Substitutions in a nanobody designed against FliS

The target was the flagellar export chaperone FliS from Rickettsiales, possibly a single domain of it: MNPLEKYKSTTAYTSSTQNQLIFIFDEILKLLYSAKKAMNEKNQESKFRILSRIIEVLYTLKMGVNQDFNQSSNQTIDIFYGATIYKLENINIKGEDPEELKPIIDAISEIRQALIKEVA

The starting binder was a 122-residue nanobody: QVQLQESGGGLVQAGGSLRLSCAASGNTSSIYLSGWYRQAPGKERELVAGITSRGHTGYADSVKGRFTISRDNAKNTVYLQMNSLKPEDTAVYYCAVDVGGWTLDDDVSRYWGQGTQVTVSS

Modelled complex:
Amino acid sequence: MNPLEKYKSTTAYTSSTQNQLIFIFDEILKLLYSAKKAMNEKNQESKFRILSRIIEVLYTLKMGVNQDFNQSSNQTIDIFYGATIYKLENINIKGEDPEELKPIIDAISEIRQALIKEVA
Amino acid sequence: QVQLQESGGGLVQAGGSLRLSCAASGNTSSIYLSGWYRQAPGKERELVAGITSRGHTGYADSVKGRFTISRDNAKNTVYLQMNSLKPEDTAVYYCAVDVGGWTLDDDVSRYWGQGTQVTVSS
């Protein structure tokens, strides 16, 4: 079972869920760097494919936000996923500057680091 | 496994229109991206238009404003409406879909149609 499927099957916010999310964020970061490379190379096909995959993963994470957890925490991460999806959709449609991805990379990295500290 | 059946190609005069269809069958529930590609003689295959499972579209600059990609989920069919056709649009048009996969390591399965010829005469 791939990590995204494992995340979807988890109904409780646990250290196992947090570890799966850390791994998923690592994969998203790899995809974001690959998309940045595609944009540097003006490879529109690769850019469109890669950003569309990232958006799909983020949407799956957003749909998986557990309403049983602390509602304030769930609202914060839900808003983050939605805002990030919106930004990526705009870049996918009309973005030409690979540096538009840097704020998103930084934000995902910061959340990943916070998750790592929480598990530790 | 996904099978793709393209249709709607043919010969048309410049300024004319064609509508390509790509019907998907088999295990279609995991398709997250569909696209139309074309390959003219002596050229590399290029993305023409793509549509995500959520309905977001992308177009090559050369076809923006003239071509429209759309999807009918009930029929598992993707369409490419091609208007104001030019001789340089002459190519074999292929549909493709991406299934599953969420990682960089190419776990994504991509399936291709057989291709349909579009010829635009001047």
């Amino acid at each position: 079972m791939n990590p995204l499927e494992k995340y979807k099957s988890t109904t409780a916010y646990t250290s196992s869920t947090q570890n799966q999310l850390i791994f998923i964020f690592d994969e998203i970061l790899k995809l974001l760097y690959s998309a940045k490379k595609a944009m540097n190379e003006k490879n529109q096909e690769s850019k469109f494919r890669i950003l569309s995959r990232i958006i799909e993963v983020l949407y799956t994470l957003k749909m998986g936000v557990n309403q049983d957890f602390n509602q304030s925490s769930n609202q914060t991460i839900d808003i983050f996923y939605g805002a990030t999806i919106y930004k990526l959709e705009n870049i996918n449609i009309k973005g030409e500057d690979p540096e538009e991805l840097k704020p998103i990379i930084d934000a995902i990295s910061e959340i990943r680091q916070a998750l790592i500290k929480e598990v530790a | 496994q996904v099978q793709l059946q393209e249709s709607g190609g043919g010969l048309v005069q410049a300024g004319g229109s064609l509508r390509l269809s790509c019907a998907a069958s088999g295990n279609t529930s995991s398709i997250y991206l569909s696209g139309w590609y074309r390959q003219a003689p002596g050229k590399e295959r290029e993305l023409v238009a793509g549509i995500t499972s959520r309905g977001h579209t992308g177009y090559a600059d050369s076809v923006k404003g003239r071509f429209t990609i759309s999807r009918d989920n009930a029929k598992n069919t993707v369409y490419l409406q091609m208007n104001s056709l030019k001789p340089e649009d002459t190519a074999v048009y292929y549909c493709a879909v991406d299934v599953g996969g969420w990682t960089l390591d190419d776990d994504v399965s991509r399936y291709w149609g057989q291709g349909t010829q579009v010829t635009v005469s001047s």

The site was largely helical. Target Phe48 lay among the charged Glu45, Arg49, Arg53, Glu56 and Glu89, and faced the nanobody's CDR1, CDR2 and framework. The nanobody's CDR3 also reached a more hydrophobic patch that included target Leu4, Phe23 and Leu31. Numbering runs sequentially along each chain, without an antibody scheme.

All structures and effects on binding here are a prediction model's presumably reasonable guesses, not measurements. Each variant carried substitutions in the nanobody and was compared with the reference, the best design up to that point.

1. His56→Ser + Asp106→Ile. In CDR2, His56 had hydrogen-bonded to and rested against target Glu89, while Asp106 in CDR3 had no steady partner. The pair was predicted to stabilize the complex, and the variant became the reference. Ser56 only grazed target Phe48, but Ile106 lay against target Arg49, Ile50 and Arg53, with a backbone hydrogen bond to Arg49. Added nonpolar contact may have helped, though this variant could not separate the two substitutions.

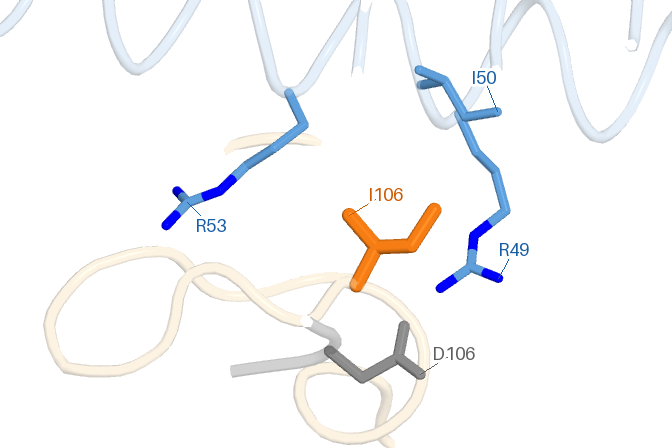
Asp106→Ile, with the old binder laid onto the new pose, showing the old side chain in gray, the new one in orange and target Arg49, Ile50 and Arg53 in blue. These views use one predicted model apiece and draw its polar contacts as dashes; the description keeps to bonds found in a majority of the models.

2. Gly58→Ile. This CDR2 glycine had barely reached target Phe48. The variant ranked better and was carried forward. Ile58 packed against the aromatic ring, as did binder Thr52, probably covering a hydrophobic surface that glycine had left open. Contacts in CDR3 also shifted, with Ile106 losing its hydrogen bond to target Arg49.

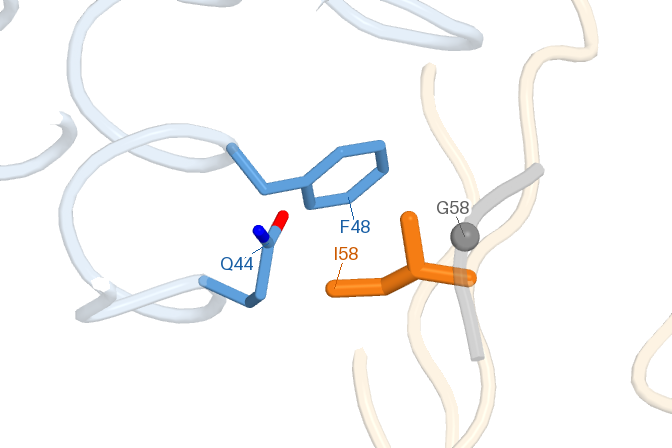
Gly58→Ile beside target Gln44 and Phe48.

3. Arg110→Met. Arg110 in CDR3 had leaned on target Arg49, bringing two positive charges close together. The variant was expected to be a weaker binder and was set aside. Met110 kept that contact without the repulsion, but binder Tyr37 lost its hydrogen bond to target Glu45. A nonpolar side chain may have suited this charged corner poorly.

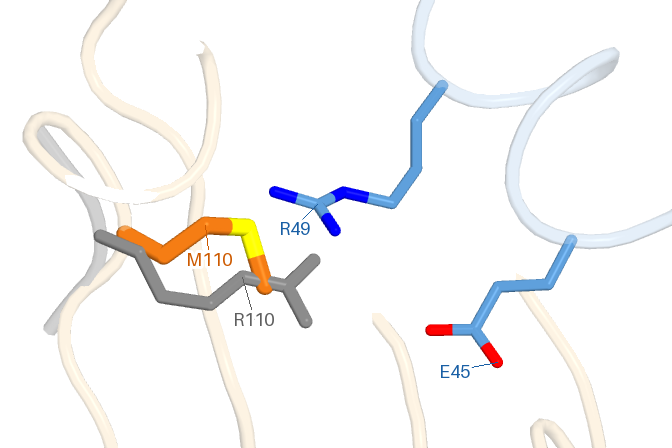
Arg110→Met with target Glu45 and Arg49.

4. Leu33→Arg + Thr52→Met. Leu33 in CDR1 had sat against target Phe48 and Arg49, and Thr52 in CDR2 against Phe48. Together the substitutions ranked far worse, and neither was kept. The model could not place the nanobody with confidence, so there were no new contacts to read. A positive charge near target Arg49 or crowding around Phe48 could have been responsible, but neither substitution was tried alone.

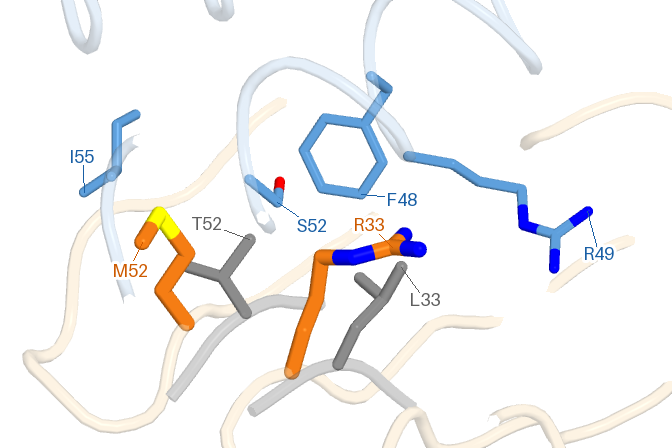
Leu33→Arg + Thr52→Met with target Phe48, Arg49, Ser52 and Ile55.

5. Leu104→Ile. Leu104 in CDR3 had been in contact with target Phe23. The ranking hardly moved, and leucine stayed. Ile104 only brushed target Glu27 and Leu31, which suggested that the Phe23 contact at this position contributed little.

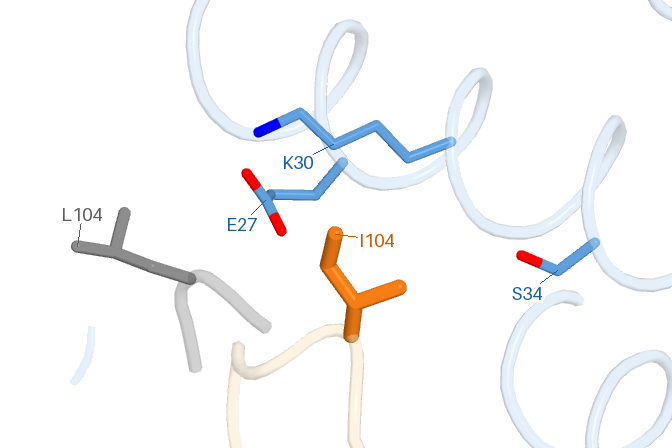
Leu104→Ile near target Glu27, Lys30 and Ser34, with the old binder laid onto the new pose.

6. Ile106→Asp. In the current reference, Ile106 rested on target Leu31. Restoring the starting aspartate was predicted to destabilize the complex, so Ile106 was retained. Asp106 found no lasting partner. Because Ser56 was still present, this comparison showed a preference for isoleucine itself, perhaps because a carboxylate fitted poorly near a hydrophobic patch.

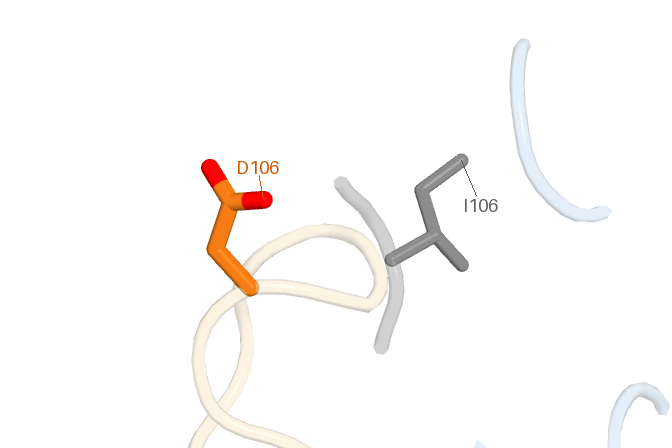
Ile106→Asp, with the old binder laid onto the new pose and no target residue close enough to draw.

7. Tyr32→Asp. The CDR1 tyrosine had lain across target Ser52, Arg53 and Glu56. A far weaker binder was expected, and the substitution was dropped. Asp32 formed a salt bridge with target Arg53, but also sat against the like-charged Glu56 and no longer covered Ser52. The ion pair apparently could not repay the repulsion and lost packing.

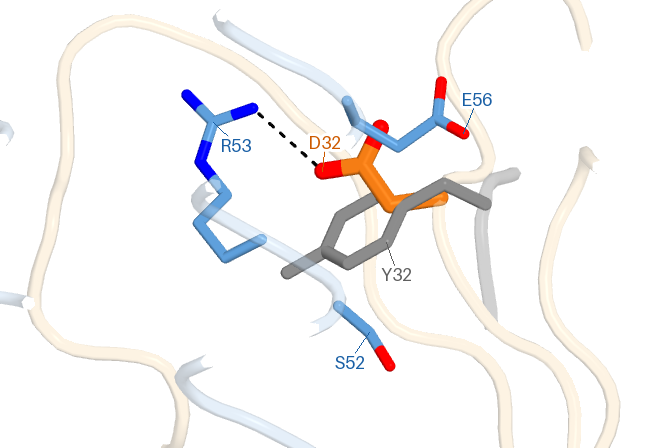
Tyr32→Asp with target Ser52, Arg53 and Glu56.

8. Arg110→Ser. This again replaced the arginine lying against target Arg49. The variant ranked about level with the reference, which stood. Ser110 hydrogen-bonded to target Arg49, and binder Arg45 formed a salt bridge with target Glu45. Binder Tyr37 lost its hydrogen bond here too, so that loss alone did not explain the methionine result. Position 110 seemed to need polarity more than length or charge.

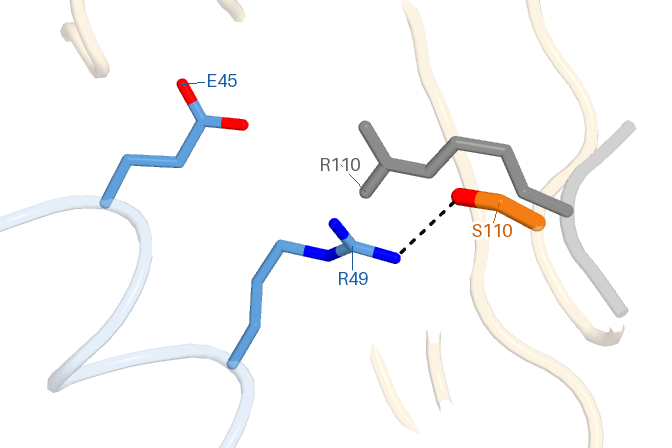
Arg110→Ser with target Glu45 and Arg49.

9. Tyr32→Gly. This removed the side chain that spanned target Ser52, Arg53 and Glu56. It was predicted to destabilize the complex greatly and was not adopted. Gly32 made no steady contact. Since no charge had been introduced, lost packing was the likeliest cause, although glycine may also have loosened the loop.

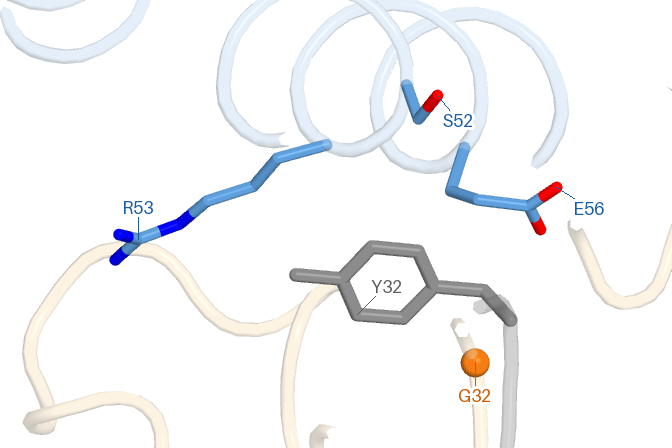
Tyr32→Gly facing target Ser52, Arg53 and Glu56.

10. Ile106→Val. The side chain touching target Leu31 was shortened by one carbon. Predicted stability was essentially unchanged, and Ile106 remained. Val106 had no persistent contact, while binder Leu104 picked up target Glu27. Valine and aspartate both lost Leu31, yet only aspartate ranked worse, so avoiding the negative charge probably mattered more than that contact.

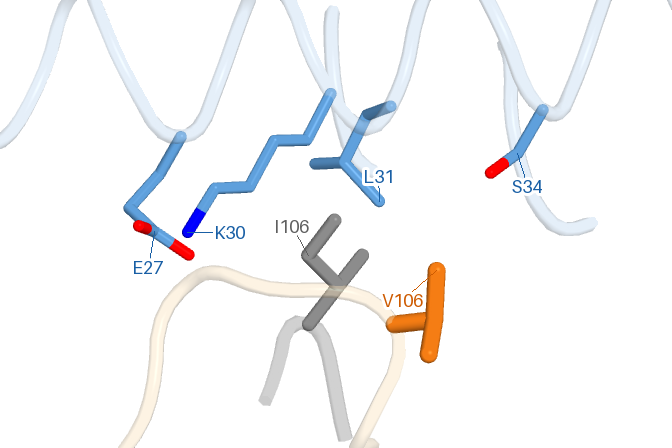
Ile106→Val with target Glu27, Lys30, Leu31 and Ser34.

11. Trp102→Leu. The large CDR3 tryptophan had touched target Leu4, Phe23, Glu27 and Val57. The variant was expected to be a stronger binder and took over as the reference. Leu102 kept only a backbone hydrogen bond to target Asn2, while binder Ile106 now packed on target Arg53. The contacts did not explain the gain; possibly the loop settled more easily without the bulky ring.

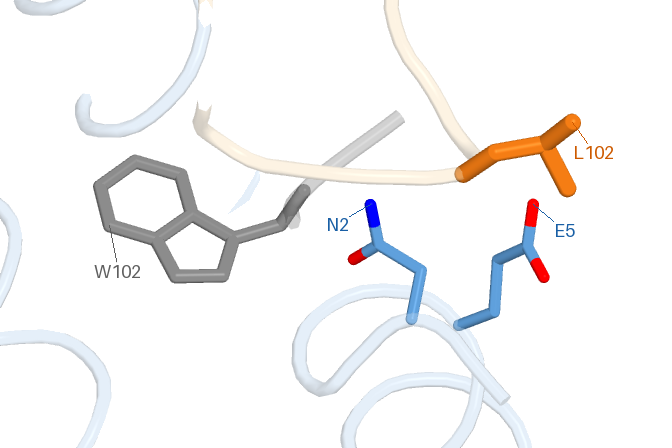
Trp102→Leu near target Asn2 and Glu5, with the old binder laid onto the new pose.

12. Leu102→Glu. Leu102 had engaged target Asn2 through its backbone alone. The change made no clear difference to the ranking, so leucine was kept. Glu102 had no steady partner. That such unlike side chains fared alike suggested that the earlier gain came more from removing tryptophan than from adding leucine.

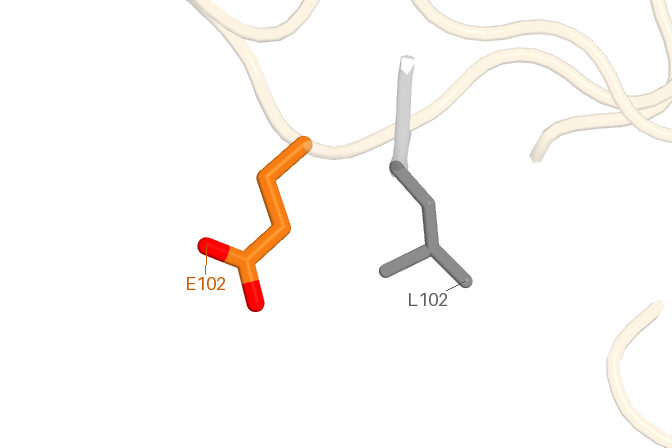
Leu102→Glu, with the old binder laid onto the new pose and no target residue near enough to show.

13. Tyr32→Leu. Tyr32 still covered target Ser52, Arg53 and Glu56. This variant was expected to bind about as well as the reference, which was left in place. Leu32 touched the same three residues, and the backbones of binder Val99 and Gly101 hydrogen-bonded to target Arg53. Taken with aspartate and glycine, leucine implied that the position needed uncharged bulk, with the ring and hydroxyl dispensable.

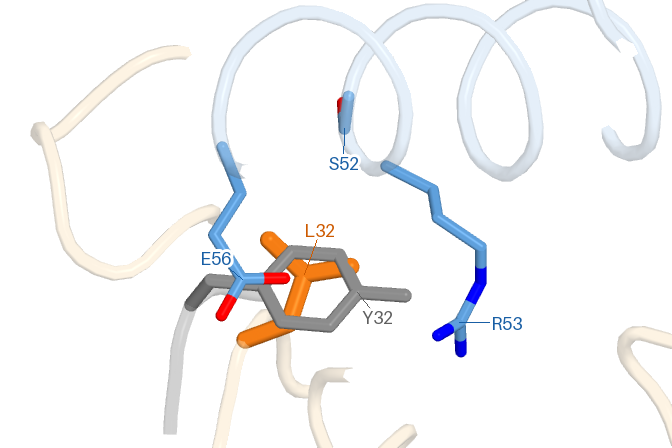
Tyr32→Leu with target Ser52, Arg53 and Glu56.

14. Ile58→Arg. Ile58 had been packed against target Phe48. The variant ranked worse and was discarded. Arg58 still reached target Phe48 and added Gln44, but formed no salt bridge. A compact hydrophobic side chain probably covered the ring at less cost than a flexible one with an unpaired charge.

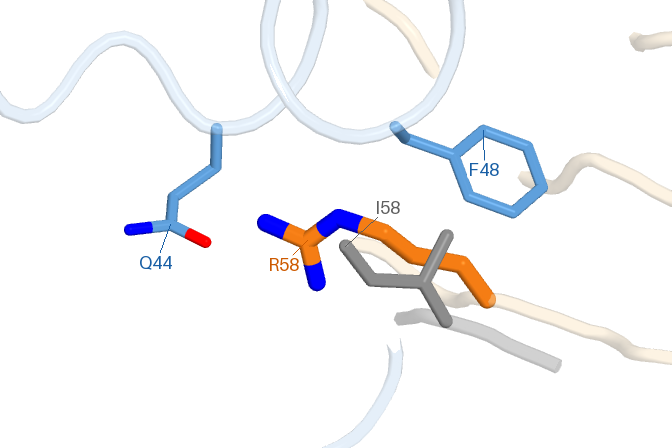
Ile58→Arg beside target Gln44 and Phe48.

15. Thr52→Asn. Thr52 in CDR2 had contacted only target Phe48. The substitution was predicted to stabilize the complex and was carried into a new reference. Asn52 kept Phe48 while also touching and hydrogen-bonding to target Ser52. Nearby, binder Ser53 gained a hydrogen bond to target Glu56, and binder Arg54 met target Ile55. The amide probably supplied a polar partner at the edge of the Phe48 patch without crowding it.

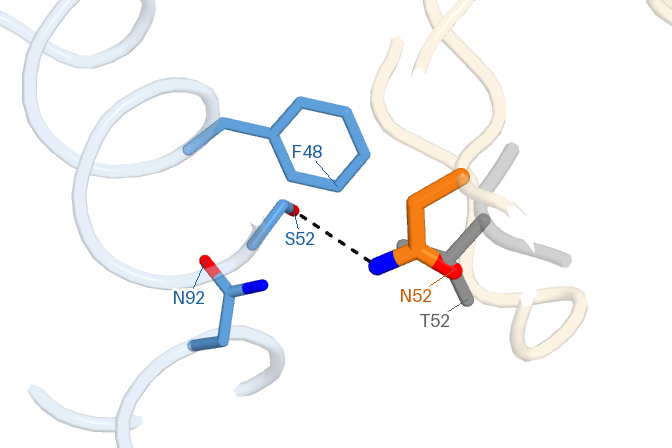
Thr52→Asn with target Phe48, Ser52 and Asn92.

16. Gly101→Glu. The backbone of Gly101 in CDR3 had hydrogen-bonded to target Arg53. The variant ranked neither clearly better nor worse, and glycine stayed. Glu101 scarcely touched target Arg53, forming no salt bridge, and binder Leu102 lost contacts with target Pro3 and Phe23. This part of the loop seemed able to rearrange at little cost.

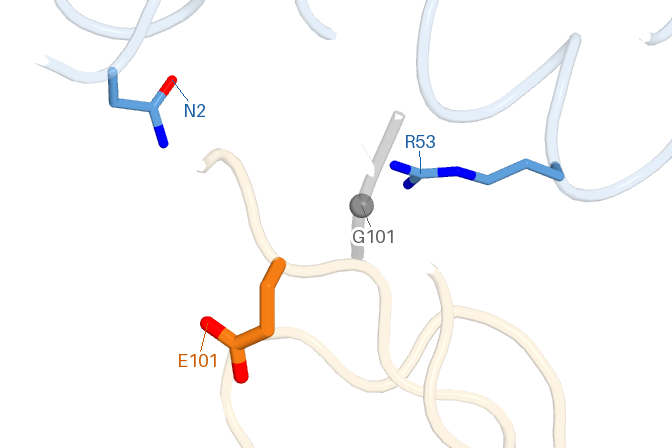
Gly101→Glu near target Asn2 and Arg53.

The best design overall was variant 15, which carried Thr52→Asn + His56→Ser + Gly58→Ile + Trp102→Leu + Asp106→Ile. It ranked far better than the start, and its interface was predicted with confidence.

Its sequence was: QVQLQESGGGLVQAGGSLRLSCAASGNTSSIYLSGWYRQAPGKERELVAGINSRGSTIYADSVKGRFTISRDNAKNTVYLQMNSLKPEDTAVYYCAVDVGGLTLDIDVSRYWGQGTQVTVSS

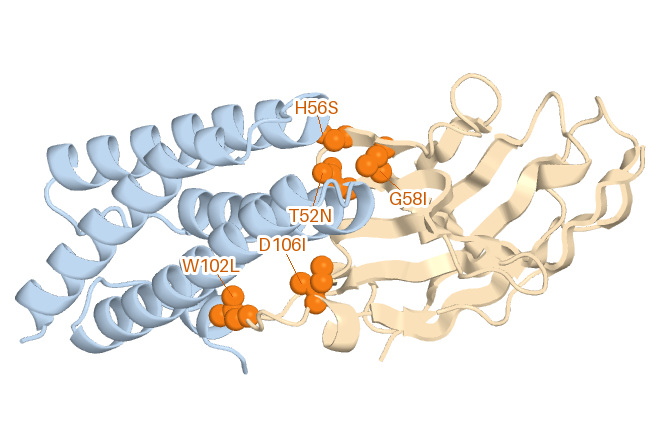
The whole final complex, with the target in pale blue, the binder in pale orange and the side chains that differ from the start as orange spheres.

The predictions favored a binder that surrounded target Phe48 and covered the neighboring helix surface. On the binder, that meant a bulky uncharged residue at position 32 (tyrosine or leucine), a hydrophobic isoleucine at 58 and asparagine at 52 to hydrogen-bond with target Ser52. Binder Leu33 also lay on Phe48, though it was never changed alone. Around this core, the final model paired binder Arg54 with target Glu89, binder Asp98 and Asp107 with target Arg49, binder Ser53 with target Glu56, and binder Tyr37 and Arg110 with target Glu45. Of those binder residues, only Arg110 was varied.

In the nanobody's CDR3, the predictions favored isoleucine or valine at 106, something smaller than tryptophan at 102 and a polar residue at 110, while 101 and 104 tolerated the changes tried. They disfavored glycine or aspartate at 32, glycine or arginine at 58, aspartate at 106, methionine at 110, and arginine at 33 combined with methionine at 52. Despite the target's many charges, no substitution that introduced a charged side chain was predicted to strengthen binding.